Scientist: The target is YahA, with this sequence: MSKEIAVEILNQLGGNKFITMTGAKNFVWLENGGLIFKLPSNFACNGINLVKIELDPSDTYNVEFFKSRGTSLKSIASYTMIYCDQLQDIFTETTGLYTYL

The starting antibody Fv, numbered sequentially along each chain, is: VH: QVQLVQSGAEVKKPGASVKVSCKASGYTSRVNNVHWVRQAPGQGLEWMGRIIYRKGTAKYAPRLQDRVTMTRDTSTSTVYMELSSLRSEDTAVYYCAREIIGPYDRDEYWGQGTTVTVSS VL: DVVMTQSPLSLPVTLGQPASISCKSSQSLLNKNGHIYVNWFQQRPGQSPRRLIYELSKRASGVPDRFSGSGSGTDFTLKISRVEAEDVGVYYCMQESQGLATFGQGTRLEIK

Computed backbone of the complex, before any changes:
Amino acid sequence: MSKEIAVEILNQLGGNKFITMTGAKNFVWLENGGLIFKLPSNFACNGINLVKIELDPSDTYNVEFFKSRGTSLKSIASYTMIYCDQLQDIFTETTGLYTYL
Amino acid sequence: QVQLVQSGAEVKKPGASVKVSCKASGYTSRVNNVHWVRQAPGQGLEWMGRIIYRKGTAKYAPRLQDRVTMTRDTSTSTVYMELSSLRSEDTAVYYCAREIIGPYDRDEYWGQGTTVTVSS
Amino acid sequence: DVVMTQSPLSLPVTLGQPASISCKSSQSLLNKNGHIYVNWFQQRPGQSPRRLIYELSKRASGVPDRFSGSGSGTDFTLKISRVEAEDVGVYYCMQESQGLATFGQGTRLEIK
Repeated sequence: MSKEIAVEILNQLGGNKFITMTGAKNFVWLENGGLIFKLPSNFACNGINLVKIELDPSDTYNVEFFKSRGTSLKSIASYTMIYCDQLQDIFTETTGLYTYL
Repeated sequence: QVQLVQSGAEVKKPGASVKVSCKASGYTSRVNNVHWVRQAPGQGLEWMGRIIYRKGTAKYAPRLQDRVTMTRDTSTSTVYMELSSLRSEDTAVYYCAREIIGPYDRDEYWGQGTTVTVSS
Repeated sequence: DVVMTQSPLSLPVTLGQPASISCKSSQSLLNKNGHIYVNWFQQRPGQSPRRLIYELSKRASGVPDRFSGSGSGTDFTLKISRVEAEDVGVYYCMQESQGLATFGQGTRLEIK
């Protein structure tokens, strides 16, 4: 159930193509439905290296972008009410990383 | 800053179709949704549906889904709402609203409205 | 489907006094993440609608702080702490769920 939600989020981001294009790694699924993953150092804008995507009961996503360094965690951008077919666009607009050619 | 300009008023006969346009001017490169809302004379607001601008995918109010189609043309920054099989109760002002999605907040812009009159 | 019911439908108010508009949903809008996606809109005479409040209590950009939203599961309130002449118009609540939205029937605010 929760793992299936995380897999669906990854598929909506572009699956293996997303991983290849962005270098996304260290995927963790959330108990209440969601996906966390890291980005390589200096790939994304504004030092973003950690992304959290949470399925909301409204059938939308809450999406948050962080700069994580040691024990420090800084929120860089936070979005609510994101539709599934906007995930790639929000990711690209926020990180500067394309998810497909 | 962002302005939405809708097409002009329309008079239609029952059974016809109408296609209303909504063009954005100004800076619109951000992720956005466009909603269509109508208001019959002396009545409240009715949500018709929304289109995800960059993908072109739409979701419609169940009551209208068999008759409404929303499309967009990214080259002209324009969205369209088409309503078919018109009835007298479709007489209304039709508004577009563009929701611009940013980190931590959202900006929203409304068109001026388009009057559609359906009469015999 | 979710029905949004407003009261009162007509609200005469004295300038400078507070105003309160109620909206009730046919089912609870509180989700498991603690979010309530209830919005309030203002439509001034002869104008297009304008969003005032989103996500229950967040003010939209440029909206004065005399407007506030609150509520719980099925009961929601828009408050205007001190009514000004420019506040005349019709106010609508709206809920969002599953990619759909529904408006309340509206409340006409008038100055006595």

Colleague: All structures and binding changes here are computed predictions, not measurements.

Scientist: The first step combines heavy-chain I101R/G102M with light-chain N33R/Y37F. What happens?

Colleague: Heavy-chain Ile101 rests on target Tyr79 and Ile82, while Gly102 grazes target Ser78 and Tyr79. Light-chain Asn33 and Tyr37 both hydrogen-bond to target Asp56. Predicted binding is about unchanged, so the start remains the running best. Light-chain Arg33 gains a salt bridge to target Glu54, but Phe37 loses its hydrogen bond. Heavy-chain Arg101 takes over Arg106's bonds to the backbone of target Thr80 and Met81. Gains and losses may cancel.

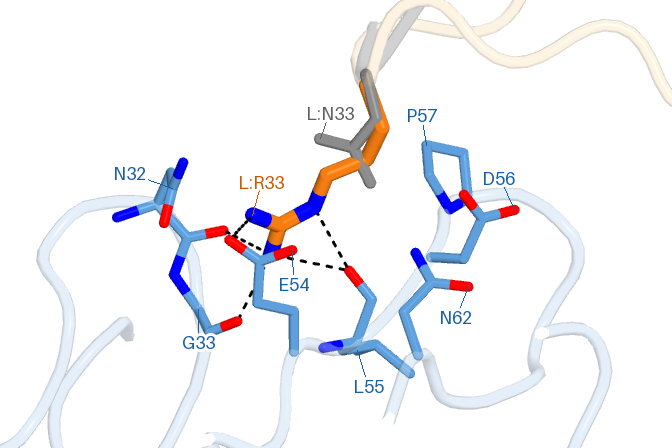
Light-chain N33R, old side chain gray and new orange, with target residues including Asn32, Glu54 and Asp56 in blue. Here and below, any dashes link polar atoms that lie close in one sampled model; the text counts only contacts that most of the models share.

Scientist: What about heavy-chain R106G with light-chain N31G/Y37L/E96D?

Colleague: Heavy-chain Arg106 bonds to the backbone of target Thr80 and Met81. Light-chain Asn31 and Tyr37 bond to target Asp56, and Glu96 lies against target Met81. The variant ranks far lower and is dropped. It cannot be placed reliably on the target, so its contacts are unknown. Shortening all these side chains together probably removes too much support.

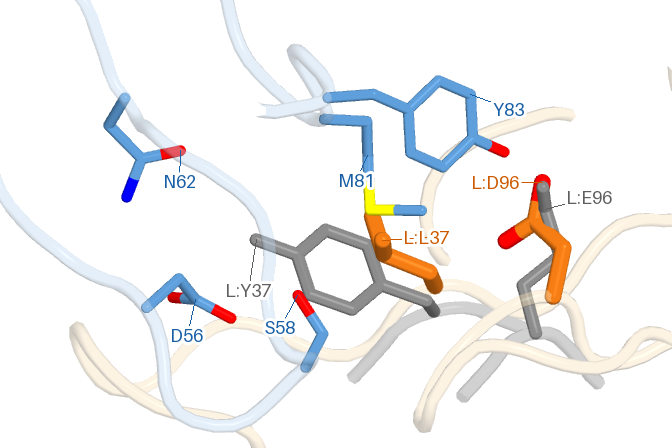
Light-chain Y37L/E96D laid onto the earlier design's pose, near target Asp56, Ser58 and Met81.

Scientist: And light-chain K32R/Q98G?

Colleague: Lys32 touches target Pro57 and bonds to the backbone of target Asn32, while Gln98 pairs backbone to backbone with target Ser58. Computed binding goes up, and this becomes the running best. Both new residues keep the old contacts, which leaves the gain unexplained.

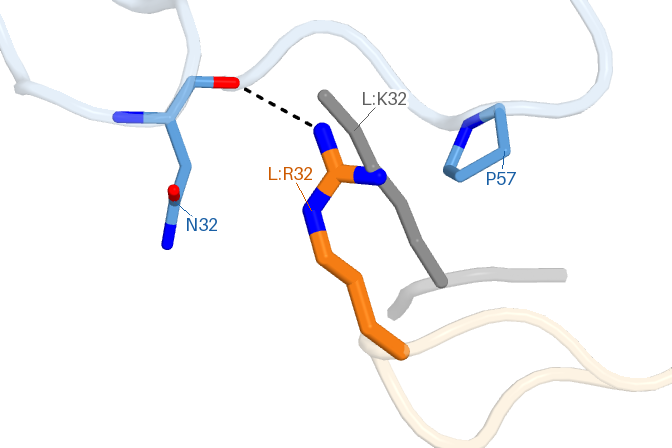
Light-chain K32R beside target Asn32 and Pro57.

Scientist: How does heavy-chain S29I/T57R fare?

Colleague: Ser29 only brushes target Glu93, and Thr57 hydrogen-bonds to target Asp85. The pair is predicted to be harmless, but offers no advantage and is not kept. Ile29 stays marginal, and Arg57 forms a salt bridge with Asp85, perhaps an even trade for the hydrogen bond.

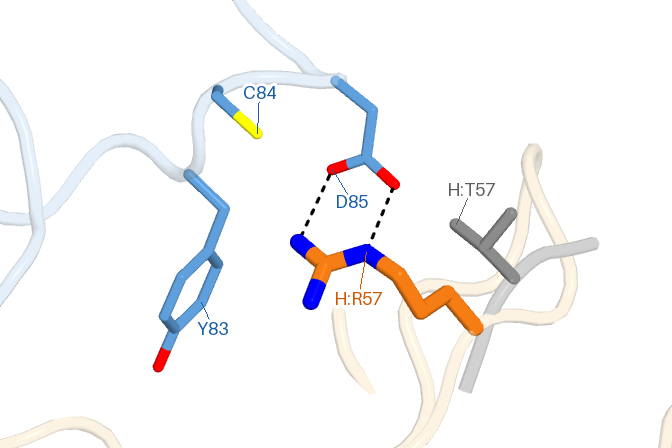
Heavy-chain T57R with target Tyr83, Cys84 and Asp85.

Scientist: What comes of heavy-chain V31R/R50V?

Colleague: Val31 sits against Asp89 and Ile90 on a target helix, and Arg50 lies on target Tyr83. Predicted binding is reduced, so the running best stands. Arg31 forms a salt bridge to target Glu93, but Val50 hardly reaches Tyr83, and heavy-chain Lys55 loses its bridge to Asp89. Either edit could be responsible.

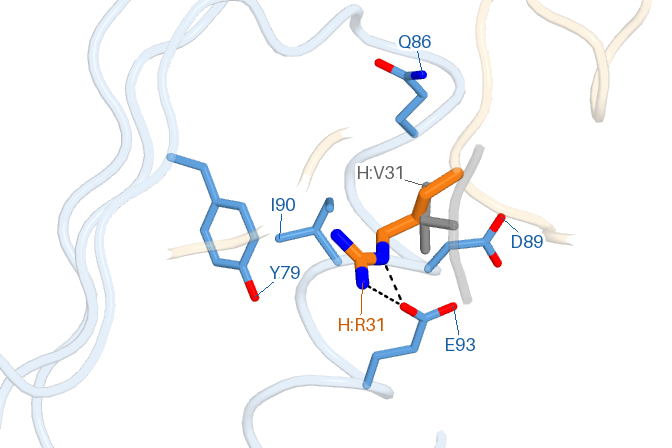
Heavy-chain V31R with target Asp89, Ile90 and Glu93.

Scientist: What does heavy-chain K55N do alone?

Colleague: Lys55 lies against target Asp85 and forms a salt bridge with target Asp89. The edit is predicted to be harmful and is discarded. Asn55 hydrogen-bonds to Asp85, but the bridge is gone. This acidic patch seems to prefer a positive charge to a short, neutral amide.

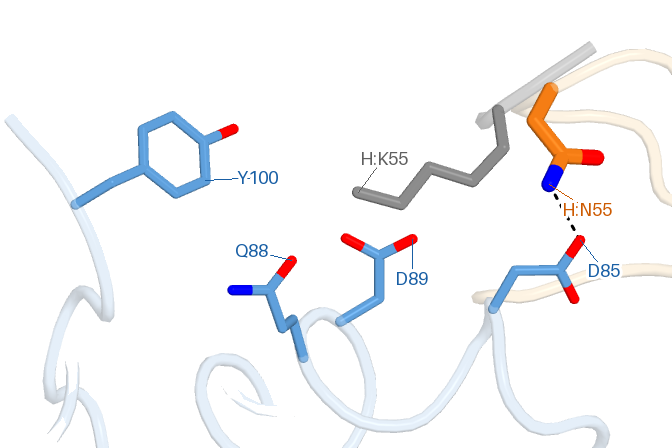
Heavy-chain K55N with target Asp85, Gln88 and Asp89.

Scientist: And light-chain S97N?

Colleague: Ser97 makes only glancing contact with target Ser58. The variant ranks higher and becomes the running best. Asn97 settles against Ser58, so its slightly longer side chain may fill a small gap.

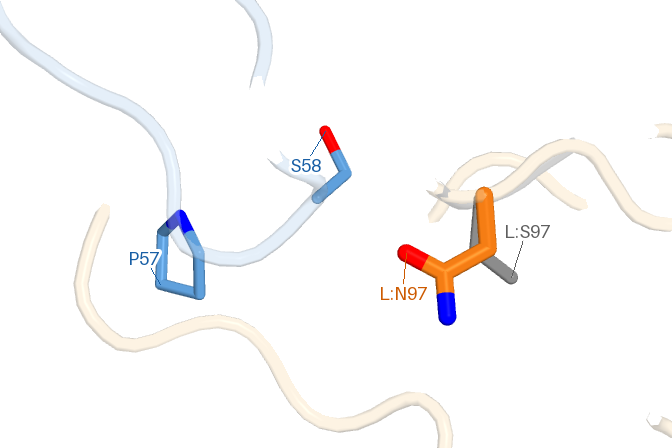
Light-chain S97N beside target Pro57 and Ser58.

Scientist: The next step is light-chain N31D/E96Q. How does it compare?

Colleague: Asn31 hydrogen-bonds to target Asp56 and touches target Pro57, while Glu96 meets target Met81. Computed binding goes down, and neither edit is kept. Gln96 preserves its contact, but Asp31 puts a negative charge beside Asp56. Repulsion in place of a hydrogen bond is the likely cause, though that edit is not tested alone.

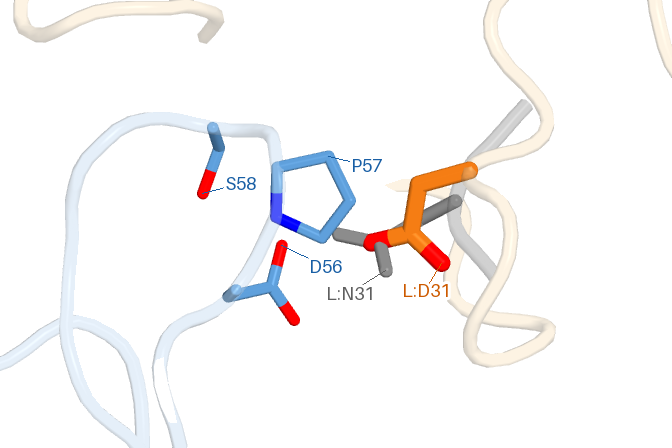
Light-chain N31D with target Asp56, Pro57 and Ser58.

Scientist: What about heavy-chain R50G/Y104D with light-chain Y37W/G99A?

Colleague: Heavy-chain Arg50 contacts target Tyr83, and Tyr104 lies along the target strand from Ser75 to Ser78. Light-chain Tyr37 touches target Asp56, Ser58, Asn62 and Met81, while Gly99 skims target Ser58 and Tyr83. Predicted binding is sharply reduced, and the set is dropped. Trp37 and Ala99 both make contacts, but Gly50 leaves Tyr83, and Asp104 holds only Ser78. Lost heavy-chain packing plausibly contributes, although the bulkier Trp37 may too.

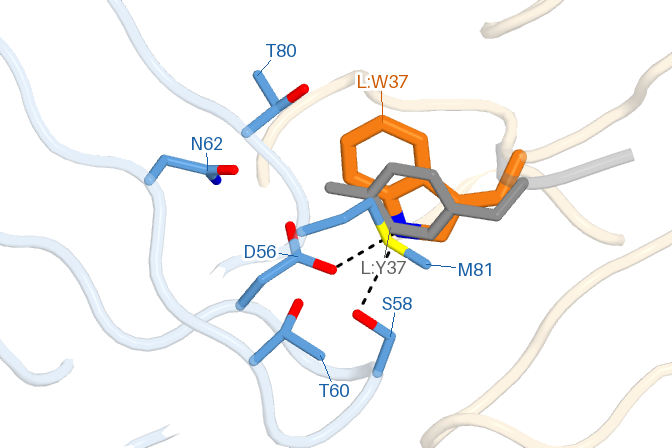
Light-chain Y37W among target Asp56, Ser58, Thr80 and Met81.

Scientist: How about heavy-chain K55Y?

Colleague: In the running best, Lys55 rests against target Asp85. The variant ranks far lower, so lysine stays. Tyr55 hydrogen-bonds to target Asp89 and the Asp85 backbone, but heavy-chain Val31 and Arg54 lose their bonds to target Glu93. As with asparagine, new hydrogen bonds apparently cannot replace the positive charge, and the ring may also disturb its neighbors.

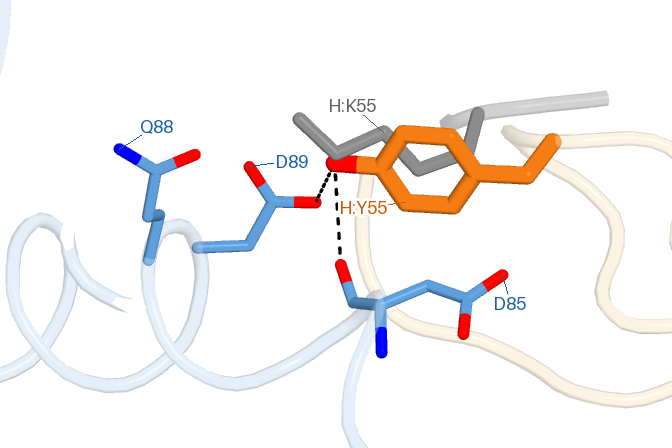
Heavy-chain K55Y with target Asp85, Gln88 and Asp89.

Scientist: And heavy-chain Y104F with light-chain G98K?

Colleague: Tyr104 both packs and hydrogen-bonds along target Ser75 to Ser78, and Gly98 bonds to the backbone of target Ser58. Predicted binding is improved, and both edits enter the running best. Phe104 keeps the packing, suggesting that the hydroxyl is dispensable. Lys98 retains the backbone bond and adds a salt bridge to target Asp59. The gain could come from either edit.

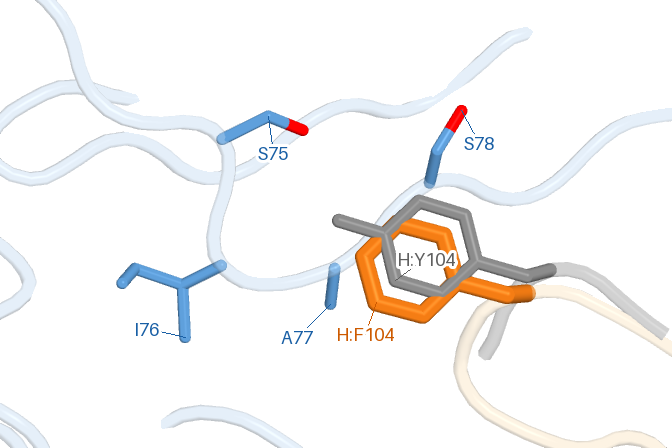
Heavy-chain Y104F along target Ser75, Ile76, Ala77 and Ser78.

Scientist: What happens with heavy-chain V31Y?

Colleague: Val31 nestles against target Asp89 and Ile90, its backbone bonded to target Glu93. Computed binding goes down steeply, and valine is retained. Tyr31 touches Asp89 and Glu93 but loses Ile90 and the backbone bond, while heavy-chain Ile101 comes off target Ile82. The ring is probably too large for this spot on the helix.

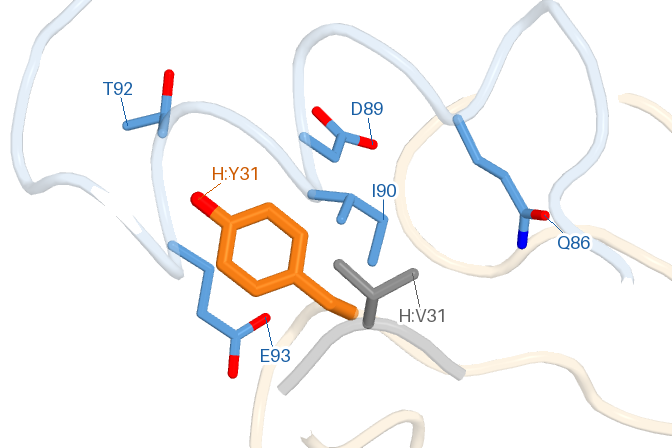
Heavy-chain V31Y with target Asp89, Ile90 and Glu93.

Scientist: What about heavy-chain S29F/G102M/D105N/D107I?

Colleague: Ser29 grazes target Glu93, Gly102 grazes target Ser78 and Tyr79, and neither aspartate has a consistent target contact. The variant ranks higher and is the new running best. The replacements are just as peripheral, so contacts do not explain it. Removing negative charges near an acidic surface might help, as might a change in loop shape.

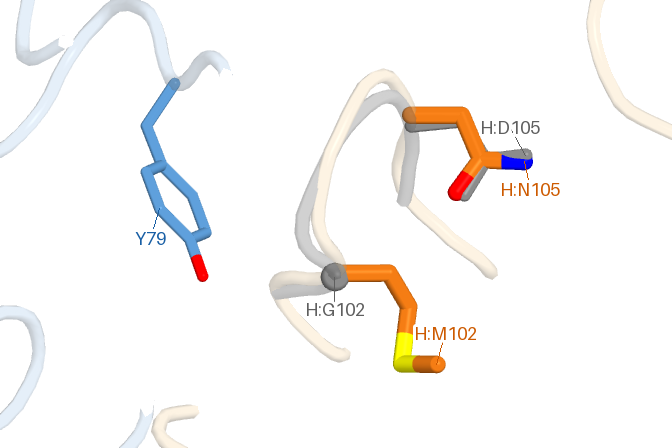
Heavy-chain G102M/D105N with target Tyr79.

Scientist: How do heavy-chain N32S/P103N and light-chain R32S/K98Q fare together?

Colleague: Heavy-chain Asn32 brushes target Gln86, and Pro103 sits on target Ala77 and Tyr79. Light-chain Arg32 bonds to the backbone of target Asn32 and Leu55, and Lys98 pairs with target Asp59. The combination is predicted to be very harmful and is dropped. Heavy-chain Asn103 loses the packing, light-chain Ser32 loses the backbone bonds, and Gln98 keeps only a bond to target Pro57. These losses probably add up.

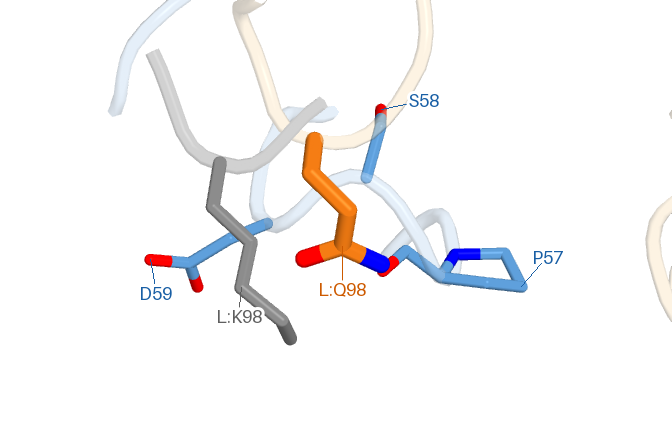
Light-chain K98Q with target Pro57, Ser58 and Asp59.

Scientist: And heavy-chain I52H with light-chain N31L?

Colleague: Ile52 contacts target Tyr83 and Gln86, while Asn31 by now has no stable target partner. Computed binding stays about level, and the running best is unchanged. His52 keeps the packing and bonds to target Asp85, and Leu31 meets target Pro57 and Ser58. Losses elsewhere, including light-chain Lys98's salt bridge, may offset those additions.

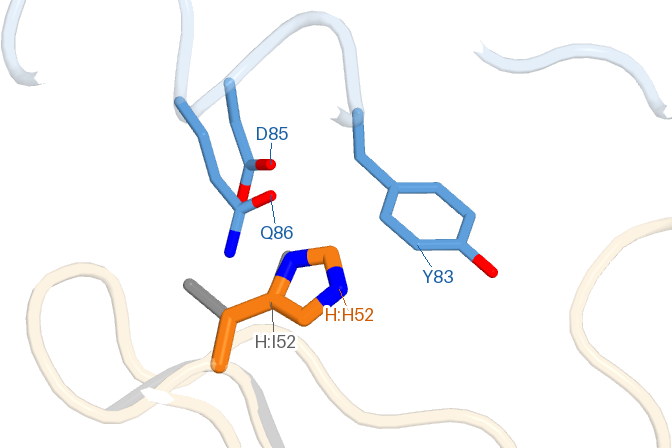
Heavy-chain I52H with target Tyr83, Asp85 and Gln86.

Scientist: What does heavy-chain V31R do alongside light-chain N97L?

Colleague: Val31 now touches target Gln86, Asp89, Ile90 and Glu93, while Asn97 only skims target Pro57 and Ser58. The pair ranks far lower and is discarded. Leu97 remains peripheral. Arg31 bridges to Glu93 but gives up Gln86 and Ile90, and heavy-chain Arg54 loses its own bridge to Glu93. This fits a preference for a compact residue at heavy-chain position 31, though N97L may share the blame.

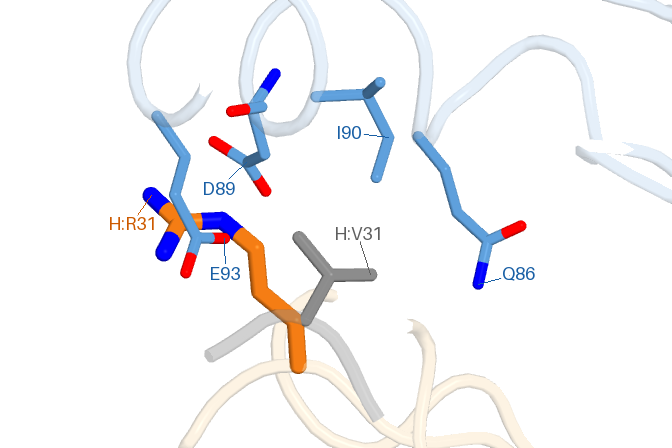
Heavy-chain V31R with target Gln86, Asp89, Ile90 and Glu93.

Scientist: How about heavy-chain M102Y with light-chain R32H?

Colleague: Met102 lightly touches target Ser78 and Tyr79, and Arg32 bonds to the backbone of target Asn32 and Leu55. Predicted binding is essentially unchanged, and the edits are not carried forward. Tyr102 stays marginal and His32 loses those bonds, which suggests they are not essential.

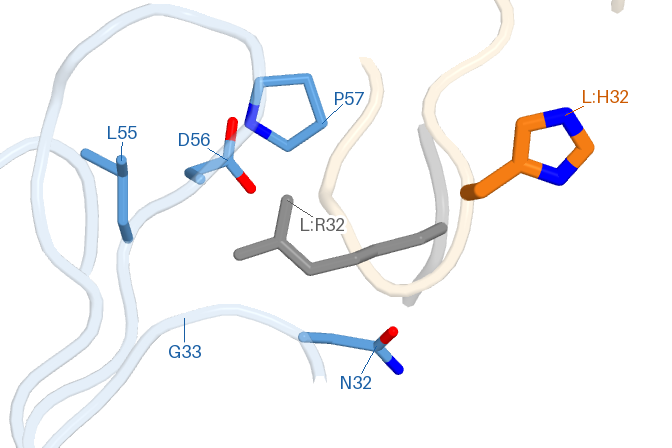
Light-chain R32H with target Asn32, Leu55 and Pro57.

Scientist: And heavy-chain M102G with light-chain N97S?

Colleague: Both restore starting residues. Met102 brushes target Ser78 and Tyr79, and Asn97 brushes target Pro57 and Ser58. Computed binding goes down, so the running best stands. Gly102 and Ser97 make similarly faint contacts, which explain little, but the result agrees with the earlier gain from S97N alone.

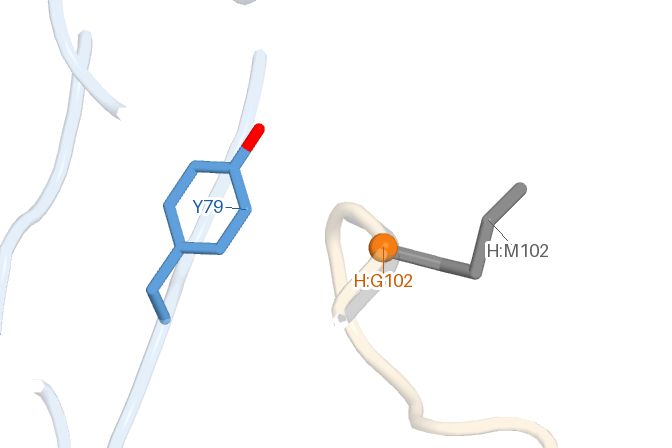
Heavy-chain M102G beside target Tyr79.

Scientist: Which design is best overall?

Colleague: The one carrying heavy-chain S29F/G102M/Y104F/D105N/D107I and light-chain K32R/S97N/Q98K. It ranks far higher than the start, and its interface is confidently predicted. Its sequence is: VH: QVQLVQSGAEVKKPGASVKVSCKASGYTFRVNNVHWVRQAPGQGLEWMGRIIYRKGTAKYAPRLQDRVTMTRDTSTSTVYMELSSLRSEDTAVYYCAREIIMPFNRIEYWGQGTTVTVSS VL: DVVMTQSPLSLPVTLGQPASISCKSSQSLLNRNGHIYVNWFQQRPGQSPRRLIYELSKRASGVPDRFSGSGSGTDFTLKISRVEAEDVGVYYCMQENKGLATFGQGTRLEIK

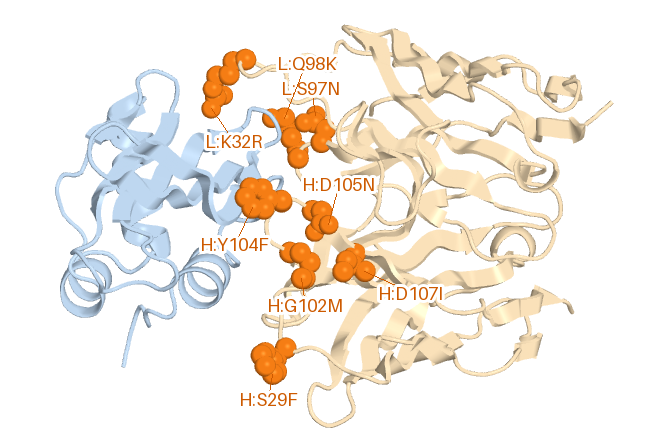
The final complex, target pale blue and binder pale orange, with side chains that differ from the start as orange spheres.

Scientist: So what does this target want from a binder?

Colleague: The predictions favor close packing with positive charges beside the target's acidic residues. At the target helix, that means compact heavy-chain Val31 against Ile90, with heavy-chain Arg54 and Lys55 facing target Asp89 and Glu93. Heavy-chain Arg50 and Ile52 cover target Tyr83. Nonpolar heavy-chain Ile101 and Pro103, plus an aromatic ring at 104, follow the target strand from Ser75 to Tyr79, while heavy-chain Arg106 bonds to the backbone just beyond.

On the light chain, they favor Tyr37 against target Asp56 and Met81, asparagine at 97, and a backbone bond from position 98 to target Ser58, where lysine can also reach target Asp59.

They argue against bulky residues at heavy-chain 31, neutral replacements for heavy-chain Lys55, a negative charge beside target Asp56, and trimming several contacting side chains at once. A new hydrogen bond or salt bridge often fails to improve predicted binding when it costs contacts already in place.